# Shaping a nanobody against ribosomal protein L14e

Our target is the archaeal 50S ribosomal protein L14e.

Target sequence: MVVERGRVCTKLLGREAGNICAITERVDKNFAMVVGPNVRKRRCNITHLELHDTKLELPDEASDDDFINELTKMIQ

Starting nanobody, numbered sequentially along the chain: QVQLVESGGGLVQPGGSLRLSCAASGFTFRKLIVNWYRQVPGQGLEWVTSISPKGKTGYADSVKGRFTVSRDNPKSTVSLQMNSLKPEDTGVYYCMAMDTSLLGVKHWGQGTQVTVSS

Backbone model:
């Protein structure tokens, strides 16, 4: 799986562990920005993410709330 | 079908130790992220620790250095070694598992009581 905008992930560690999120951007080779319904927007070490086959297909101008809304539909 | 069963809880004096176990059945265990939470009287659930499918661990600040989580994939179990127990560690300890291939599905055990009291 590719570390890229729209990649659906699960956080593996910390108080948000087990929560679904998506990558909004790759920061560098070690870090990516993530958001999710129960995941605060923040920089996250890529090795602390479980990458899924699913990629959100949102336009480039999509907001963080758009990502959160699509992820919320997936949980239900 | 799928089931998580916690065990190993009990009454212990401050400074004592307990080892909790979470036995999983009906899962593809090697794909599970497993978490320990605790329900402290009068409060919501508090995250305690996590262990990833690849064995990476994370701990709440309040338990770092005292608690150690581990997994045994052949036995489909996760263990929580709790040392130097304090009264504030009292609560019902739950394991929660998520299969990383099944998005958003959380499975909870029924919990095991830990009481730390002098």
């Amino acid at each position: 799986m590719v570390v890229e905008r729209g990649r659906v992930c699960t956080k593996l560690l910390g108080r948000e562990a087990g929560n679904i999120c998506a990558i909004t951007e790759r920061v560098d080779k070690n870090f990516a920005m993530v958001v999710g319904p129960n995941v605060r927007k923040r920089r996250c070490n890529i090795t602390h993410l479980e990458l899924h086959d699913t990629k959100l297909e949102l336009p480039d101008e999509a907001s963080d709330d758009d990502f959160i809304n699509e992820l919320t539909k997936m949980i239900q | 079908q799928v089931q998580l069963v916690e065990s190993g809880g009990g009454l212990v004096q401050p400074g004592g130790s307990l080892r909790l176990s979470c036995a999983a059945s009906g899962f593809t265990f090697r794909k599970l992220i497993v978490n320990w939470y605790r329900q402290v009287p009068g409060q919501g659930l508090e995250w305690v620790t996590s262990i990833s499918p690849k064995g990476k661990t994370g701990y709440a600040d309040s338990v770092k250095g005292r608690f150690t989580v581990s997994r045994d994939n052949p036995k489909s179990t996760v263990s929580l070694q709790m040392n130097s127990l304090k009264p504030e560690d009292t609560g019902v300890y739950y394991c929660m598992a998520m299969d990383t291939s099944l998005l958003g599905v959380k499975h909870w055990g029924q919990g095991t009581q830990v009481t730390v009291s002098s």

All the structures and outcomes we discuss are a model's predictions, plausible but untested by experiment.

## CDR2 and CDR1

Our first mutant combines Ser52Met and Lys56Phe in the binder's CDR2 loop, and it underperforms the starting design in silico. Both substitutions replace a polar side chain with a hydrophobic one. The model cannot place either design reliably on the target, so we have no contacts to explain the loss. The start remains the baseline, the best design so far, on which each new mutant is built.

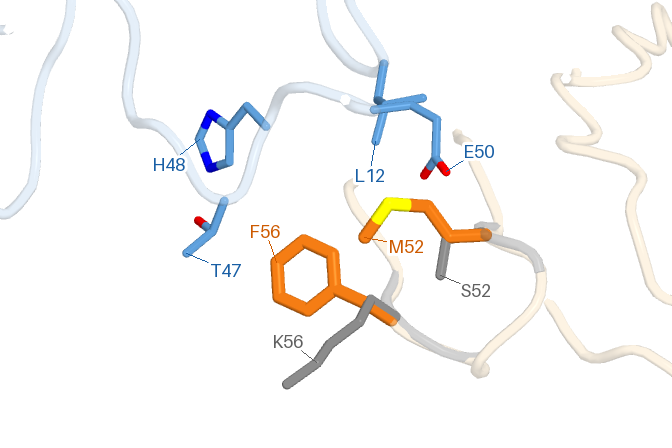
Ser52Met and Lys56Phe, with the old binder laid onto the new pose, old side chains in gray, new ones in orange, and target Leu12, Thr47, His48 and Glu50 in blue. Throughout, dashed lines are the polar contacts of just the one model drawn; the text counts only contacts that most of the models share.

Now take Ser52Leu alone. The predicted effect is negative. The binder's placement is still uncertain, so we can say only that a larger, greasy residue here does not help, and we keep the serine.

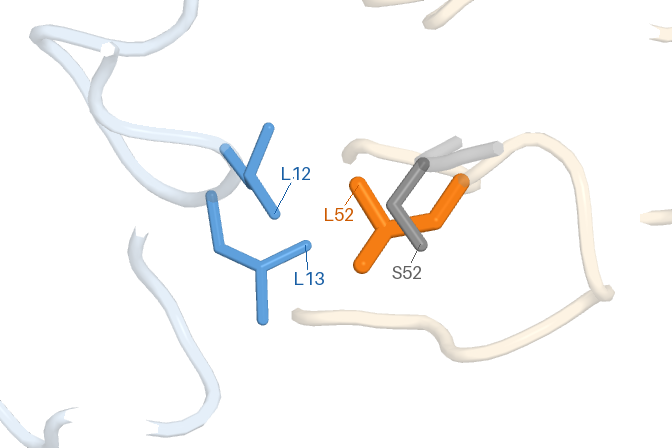
Ser52Leu, shown with target Leu12 and Leu13.

Over in CDR1, Ile33Tyr leaves the modelled interface about as good as before. Trading a branched aliphatic side chain for an aromatic ring gives the nanobody no settled position, and the baseline stays.

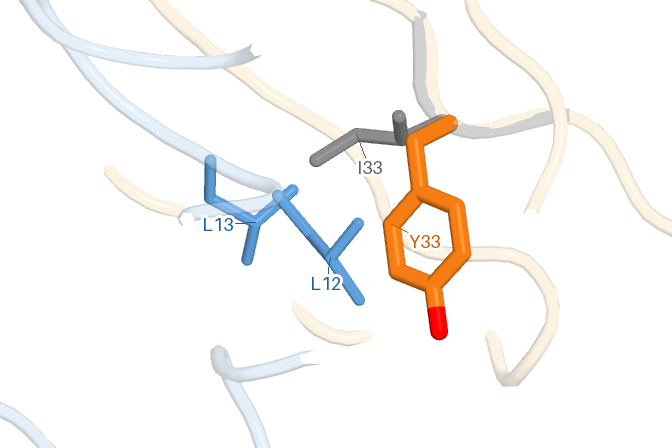
Ile33Tyr beside target Leu12 and Leu13, with the old binder laid onto the new pose.

## CDR3

Let's move to CDR3, with Met98Glu and Leu103Arg together. The modelled interface deteriorates. Hydrophobic side chains become charged ones, which are costly to bury, but without a dependable pose we cannot confirm that explanation or single out either substitution.

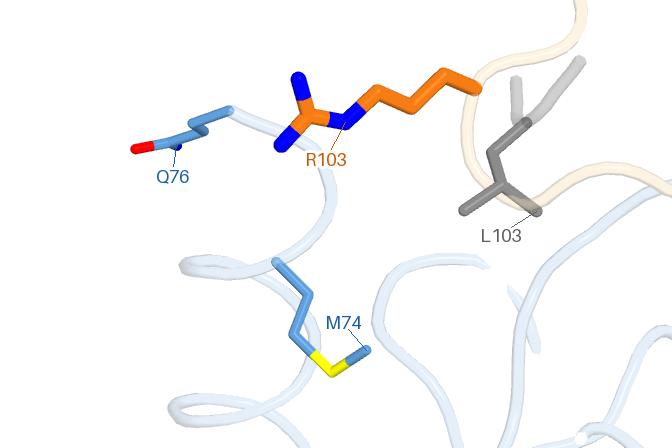
Leu103Arg near target Met74 and Gln76, with the old binder laid onto the new pose.

What about Met98Phe? This mutant outperforms the baseline in silico, and for the first time we have a pose we can read. The new ring rests against target Thr10, Leu12, Ala17 and Gly18. Alanine and glycine leave the backbone accessible, and a flat, rigid ring probably covers such a surface better than flexible methionine does. A hydrophobic site would also fit the poor showing of the mutant with glutamate here. We carry Phe98 forward.

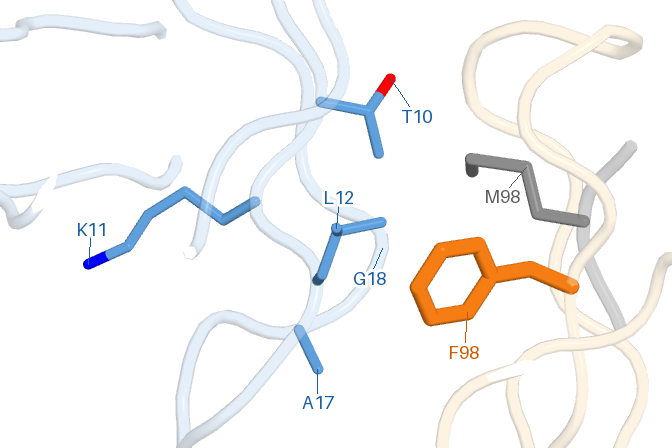
Met98Phe among target Thr10, Lys11, Leu12, Ala17 and Gly18.

## Around target Leu12 and Leu13

Next we pair Ile33Val in CDR1 with Gly58Leu in CDR2, and the modelled interface improves greatly. Valine lies against target Leu12, as isoleucine did. At position 58, glycine only grazed target Leu13, whereas leucine fits against both Leu13 and His48. Elsewhere, binder Lys56 meets target Leu13 and binder Thr100 meets target Leu12, while binder Lys106 loses a hydrogen bond to the backbone of target Ala17.

The added hydrophobic surface at position 58 is a tempting explanation, but the substitutions arrive together and we cannot divide the credit. Both enter the baseline.

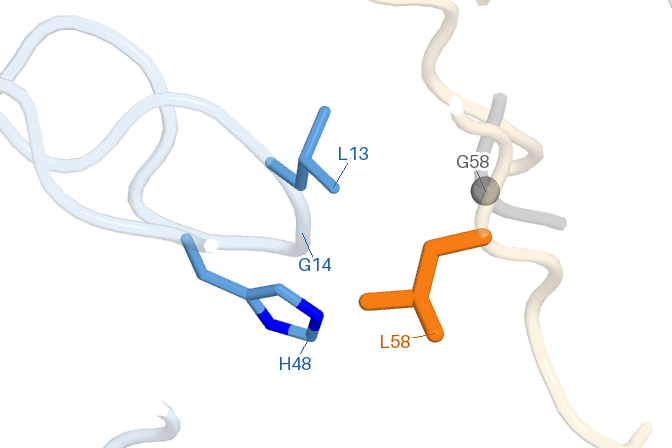
Gly58Leu, shown with target Leu13, Gly14 and His48.

Consider Ile51Leu in CDR2 with Phe98Leu in CDR3. Here the predicted effect is strongly negative. Position 51 gives up a faint contact with target Leu13. At position 98, leucine still reaches target Leu12 and Gly18 but no longer covers Ala17. The smaller side chain may be unable to span the patch, although this pair alone cannot establish that. We keep neither substitution.

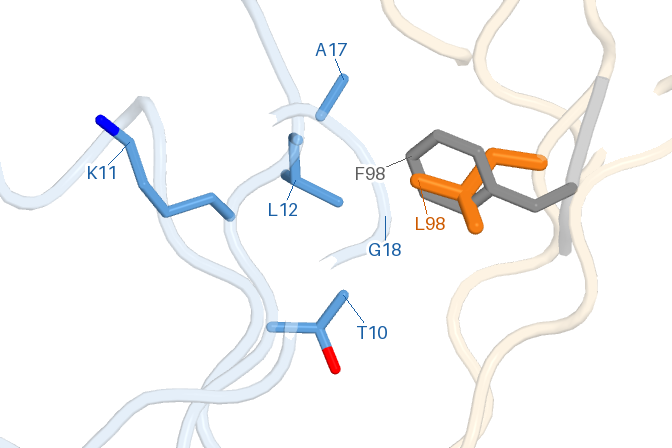
Phe98Leu among target Thr10, Lys11, Leu12, Ala17 and Gly18.

With Thr28Asn in CDR1, the mutant underperforms the baseline in silico. Neither threonine nor asparagine has a lasting contact with the target, yet over in CDR3, Thr100 comes away from target Leu12. The effect may be indirect, since the contacts at position 28 do not explain it.

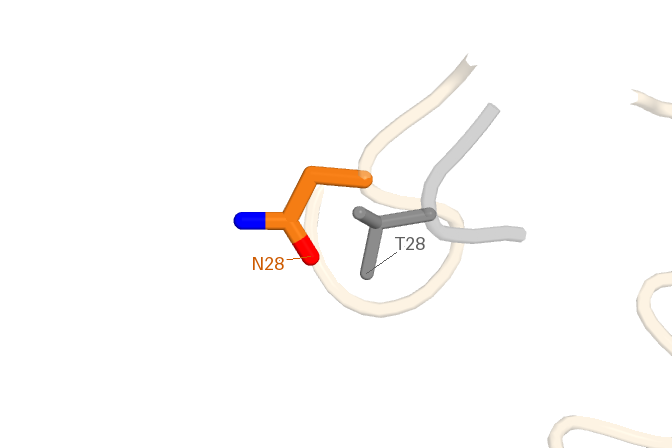
Thr28Asn, with no target residue close enough to draw.

Back in CDR2 we have Ser52Lys, and the modelled interface deteriorates. Serine brushed target Leu13. Lysine instead brushes target Leu12 and Thr47, and binder Lys56 loses its packing against target His48. So we add length and charge without gaining a salt bridge. Methionine, leucine and lysine at position 52 have all appeared in losing mutants, which suggests that a small residue suits it. Serine stays.

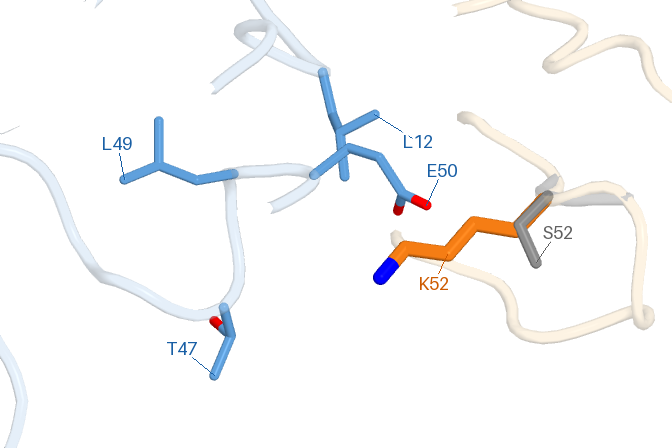
Ser52Lys near target Leu12, Thr47, Leu49 and Glu50, with the old binder laid onto the new pose.

## The target loop through Gly14, and the patch at Met74

Now put Asn35Trp in CDR1 together with Ser50Tyr in CDR2. The mutant underperforms in silico by a wide margin. In the baseline, Asn35 lightly touches target Leu12, Gly14 and Ala17, while Ser50 sits against target Leu13 and hydrogen-bonds to the backbone of Gly14. With both aromatic rings present, the model no longer finds a reliable placement. They probably take up room that the target loop needs, though we cannot tell whether one or both are responsible.

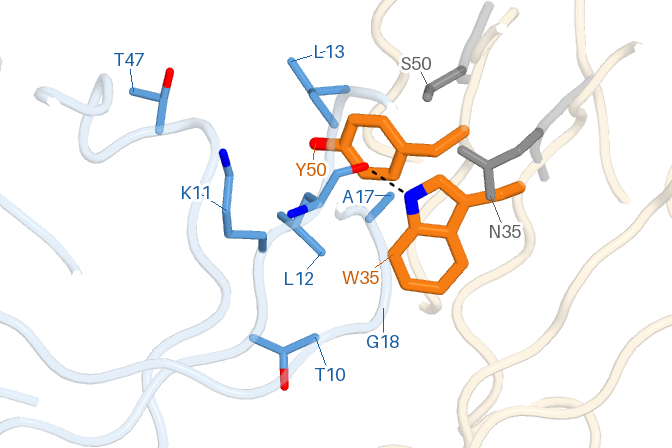
Asn35Trp and Ser50Tyr, shown with target residues including Leu12, Leu13, Ala17 and Gly18.

For Val33Met in CDR1, the predicted effect is negative. Both side chains pack against target Leu12, so the contacts do not separate them. Perhaps methionine pays more to hold its flexible chain still while gaining no new partner. Tyrosine made little difference here earlier, but that was before the binder had a defined pose. We retain valine.

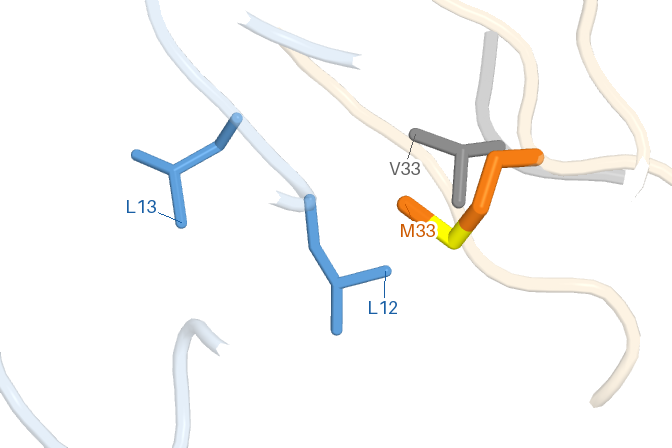
Val33Met beside target Leu12 and Leu13.

Our next mutant carries Ser50Ala in CDR2 and Leu102Glu in CDR3, and its modelled interface deteriorates. Alanine stays against target Leu13 but lacks the hydroxyl that bonded to Gly14. Binder Leu102 nestled against target Ile20, His52 and Met74, a largely nonpolar patch where glutamate finds no lasting hold.

Other contacts shift too. Binder Leu58 leaves target His48, binder Thr100 moves from target Leu12 to Thr10, and binder Phe98 and Leu103 pick up target Thr10 and His52, respectively. A charge facing a greasy surface is a plausible cause of the loss, but it is not isolated here. The baseline stands.

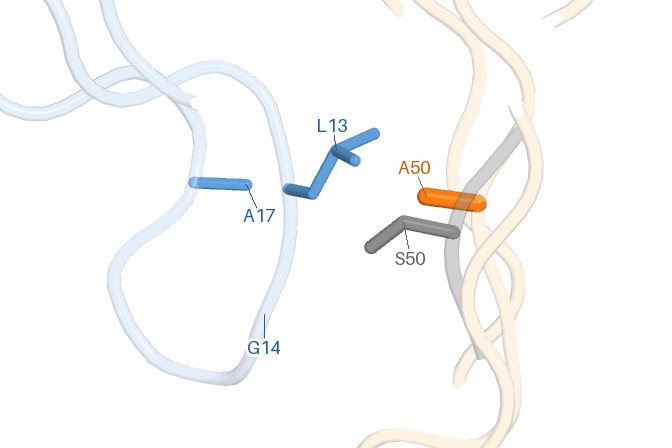
Ser50Ala, shown with target Leu13, Gly14 and Ala17.

## The rim of the interface

Here is Ile51Leu again, now on its own, and the predicted effect is essentially neutral. The glancing contact with target Leu13 disappears at no evident cost, and the baseline keeps isoleucine. This helps us interpret the earlier pairing with Phe98Leu: that large loss most likely came from removing the aromatic ring.

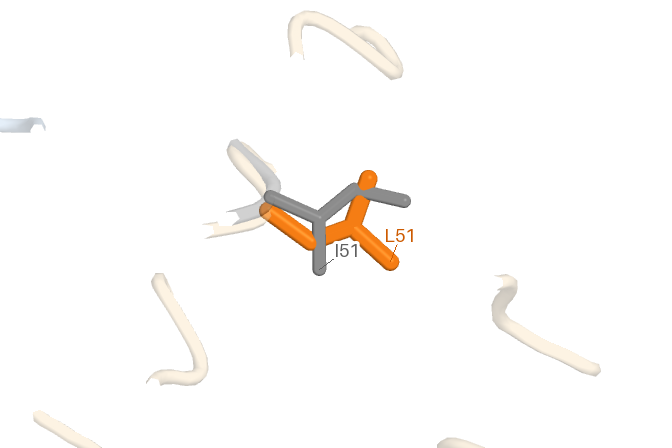
Ile51Leu, with no target residue near enough to show.

Take Lys31Arg in CDR1 with Lys56Ile in CDR2. The modelled interface improves. Position 31 keeps its positive charge and has no persistent target contact either way. At position 56, lysine lay against target Leu13 and His48, and isoleucine keeps only Leu13. A compact hydrophobic side chain may be the better neighbour for that leucine, but an indirect contribution from arginine remains possible. Both substitutions go forward.

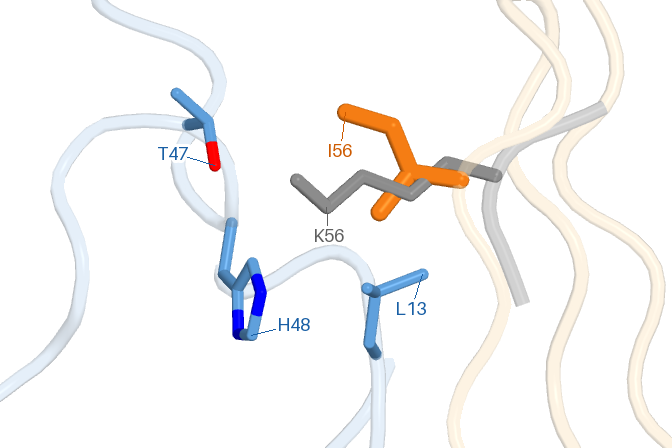
Lys56Ile near target Leu13, Thr47 and His48.

In CDR3, Asp99Pro has a positive predicted effect. Neither residue engages the target steadily, so the contacts offer no explanation. Proline restricts the backbone and might hold the neighbouring Phe98 in a useful position, or losing the negative charge might help. Pro99 joins the baseline.

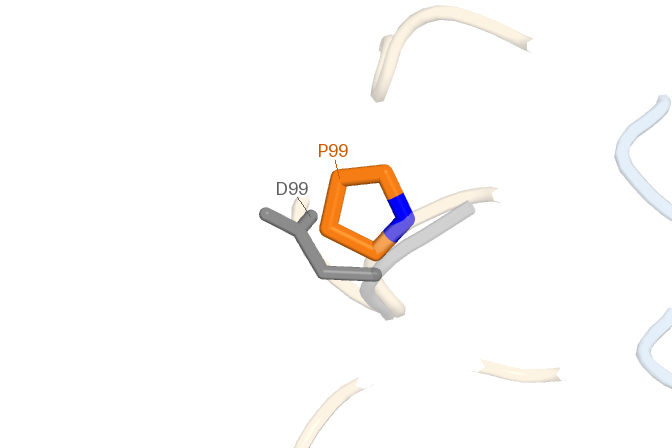
Asp99Pro, with no target residue within drawing range.

## The base of CDR2

We return to position 50 with Ser50Gly, which outperforms the baseline in silico. Locally we give something up: the hydrogen bond to target Gly14 goes, and packing against Leu13 fades to a light touch. But binder Asn35 now hydrogen-bonds to the backbone of target Leu12, and binder Met96 settles against target Ala17.

Removing the side chain may let the target loop seat more closely. That would fit the loss with tyrosine here, and alanine may not free enough room, although both were tried alongside other substitutions. We keep Gly50.

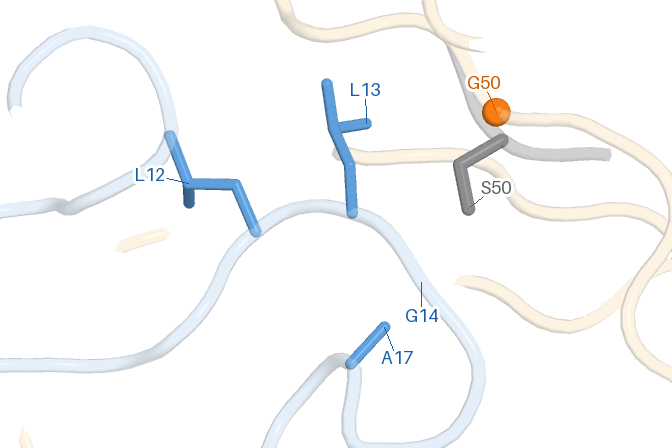
Ser50Gly, shown with target Leu12, Leu13, Gly14 and Ala17.

## The whole interface

That mutant is our best design overall, and it far outperforms the start in silico, with a confidently modelled interface. It carries Lys31Arg, Ile33Val, Ser50Gly, Lys56Ile, Gly58Leu, Met98Phe and Asp99Pro.

Final sequence: QVQLVESGGGLVQPGGSLRLSCAASGFTFRRLVVNWYRQVPGQGLEWVTGISPKGITLYADSVKGRFTVSRDNPKSTVSLQMNSLKPEDTGVYYCMAFPTSLLGVKHWGQGTQVTVSS

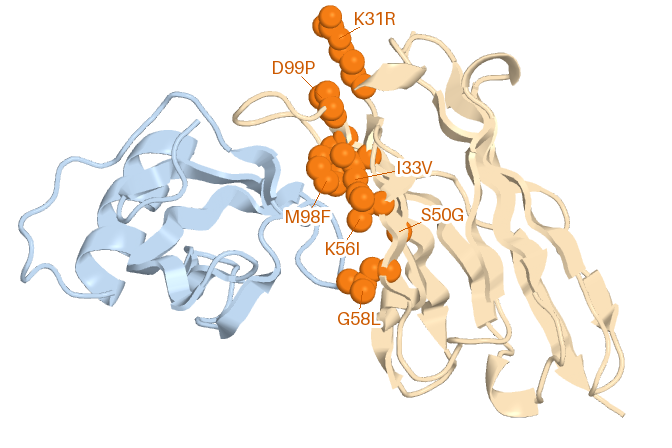
The whole final complex, with the target in pale blue, the binder in pale orange, and side chains that differ from the start as orange spheres.

So what does this target want? The predictions favor hydrophobic side chains gathered around its stretch from Leu12 to Gly18. The clearest case is an aromatic ring at binder position 98, covering target Leu12, Ala17 and Gly18. Around it, binder Val33 meets target Leu12, binder Leu58 meets target Leu13 and His48, and binder Met96 meets target Ala17. Further along CDR3, Thr100 rests on target Glu50, Leu102 on target His52 and Met74, and Leu103 on target Ile75.

Polar groups in the favored design mostly address the target's backbone. Binder Asn35, Tyr37 and Lys106 hydrogen-bond to it at Leu12, Gly14 and Ala17, respectively, and Lys106 also bonds to target Asn19. The binder's framework residue Trp47 lies over target Gly14 and Arg15.

The predictions also favor glycine at binder position 50, a small serine at 52 and proline at 99, probably for the space and shape they provide. They argue against bulky rings at 35 and 50 together, methionine at 33, asparagine at 28 and giving up the ring at 98. More tentatively, because those substitutions came in pairs, they argue against charges at 98, 102 and 103, where the binder faces largely nonpolar surface.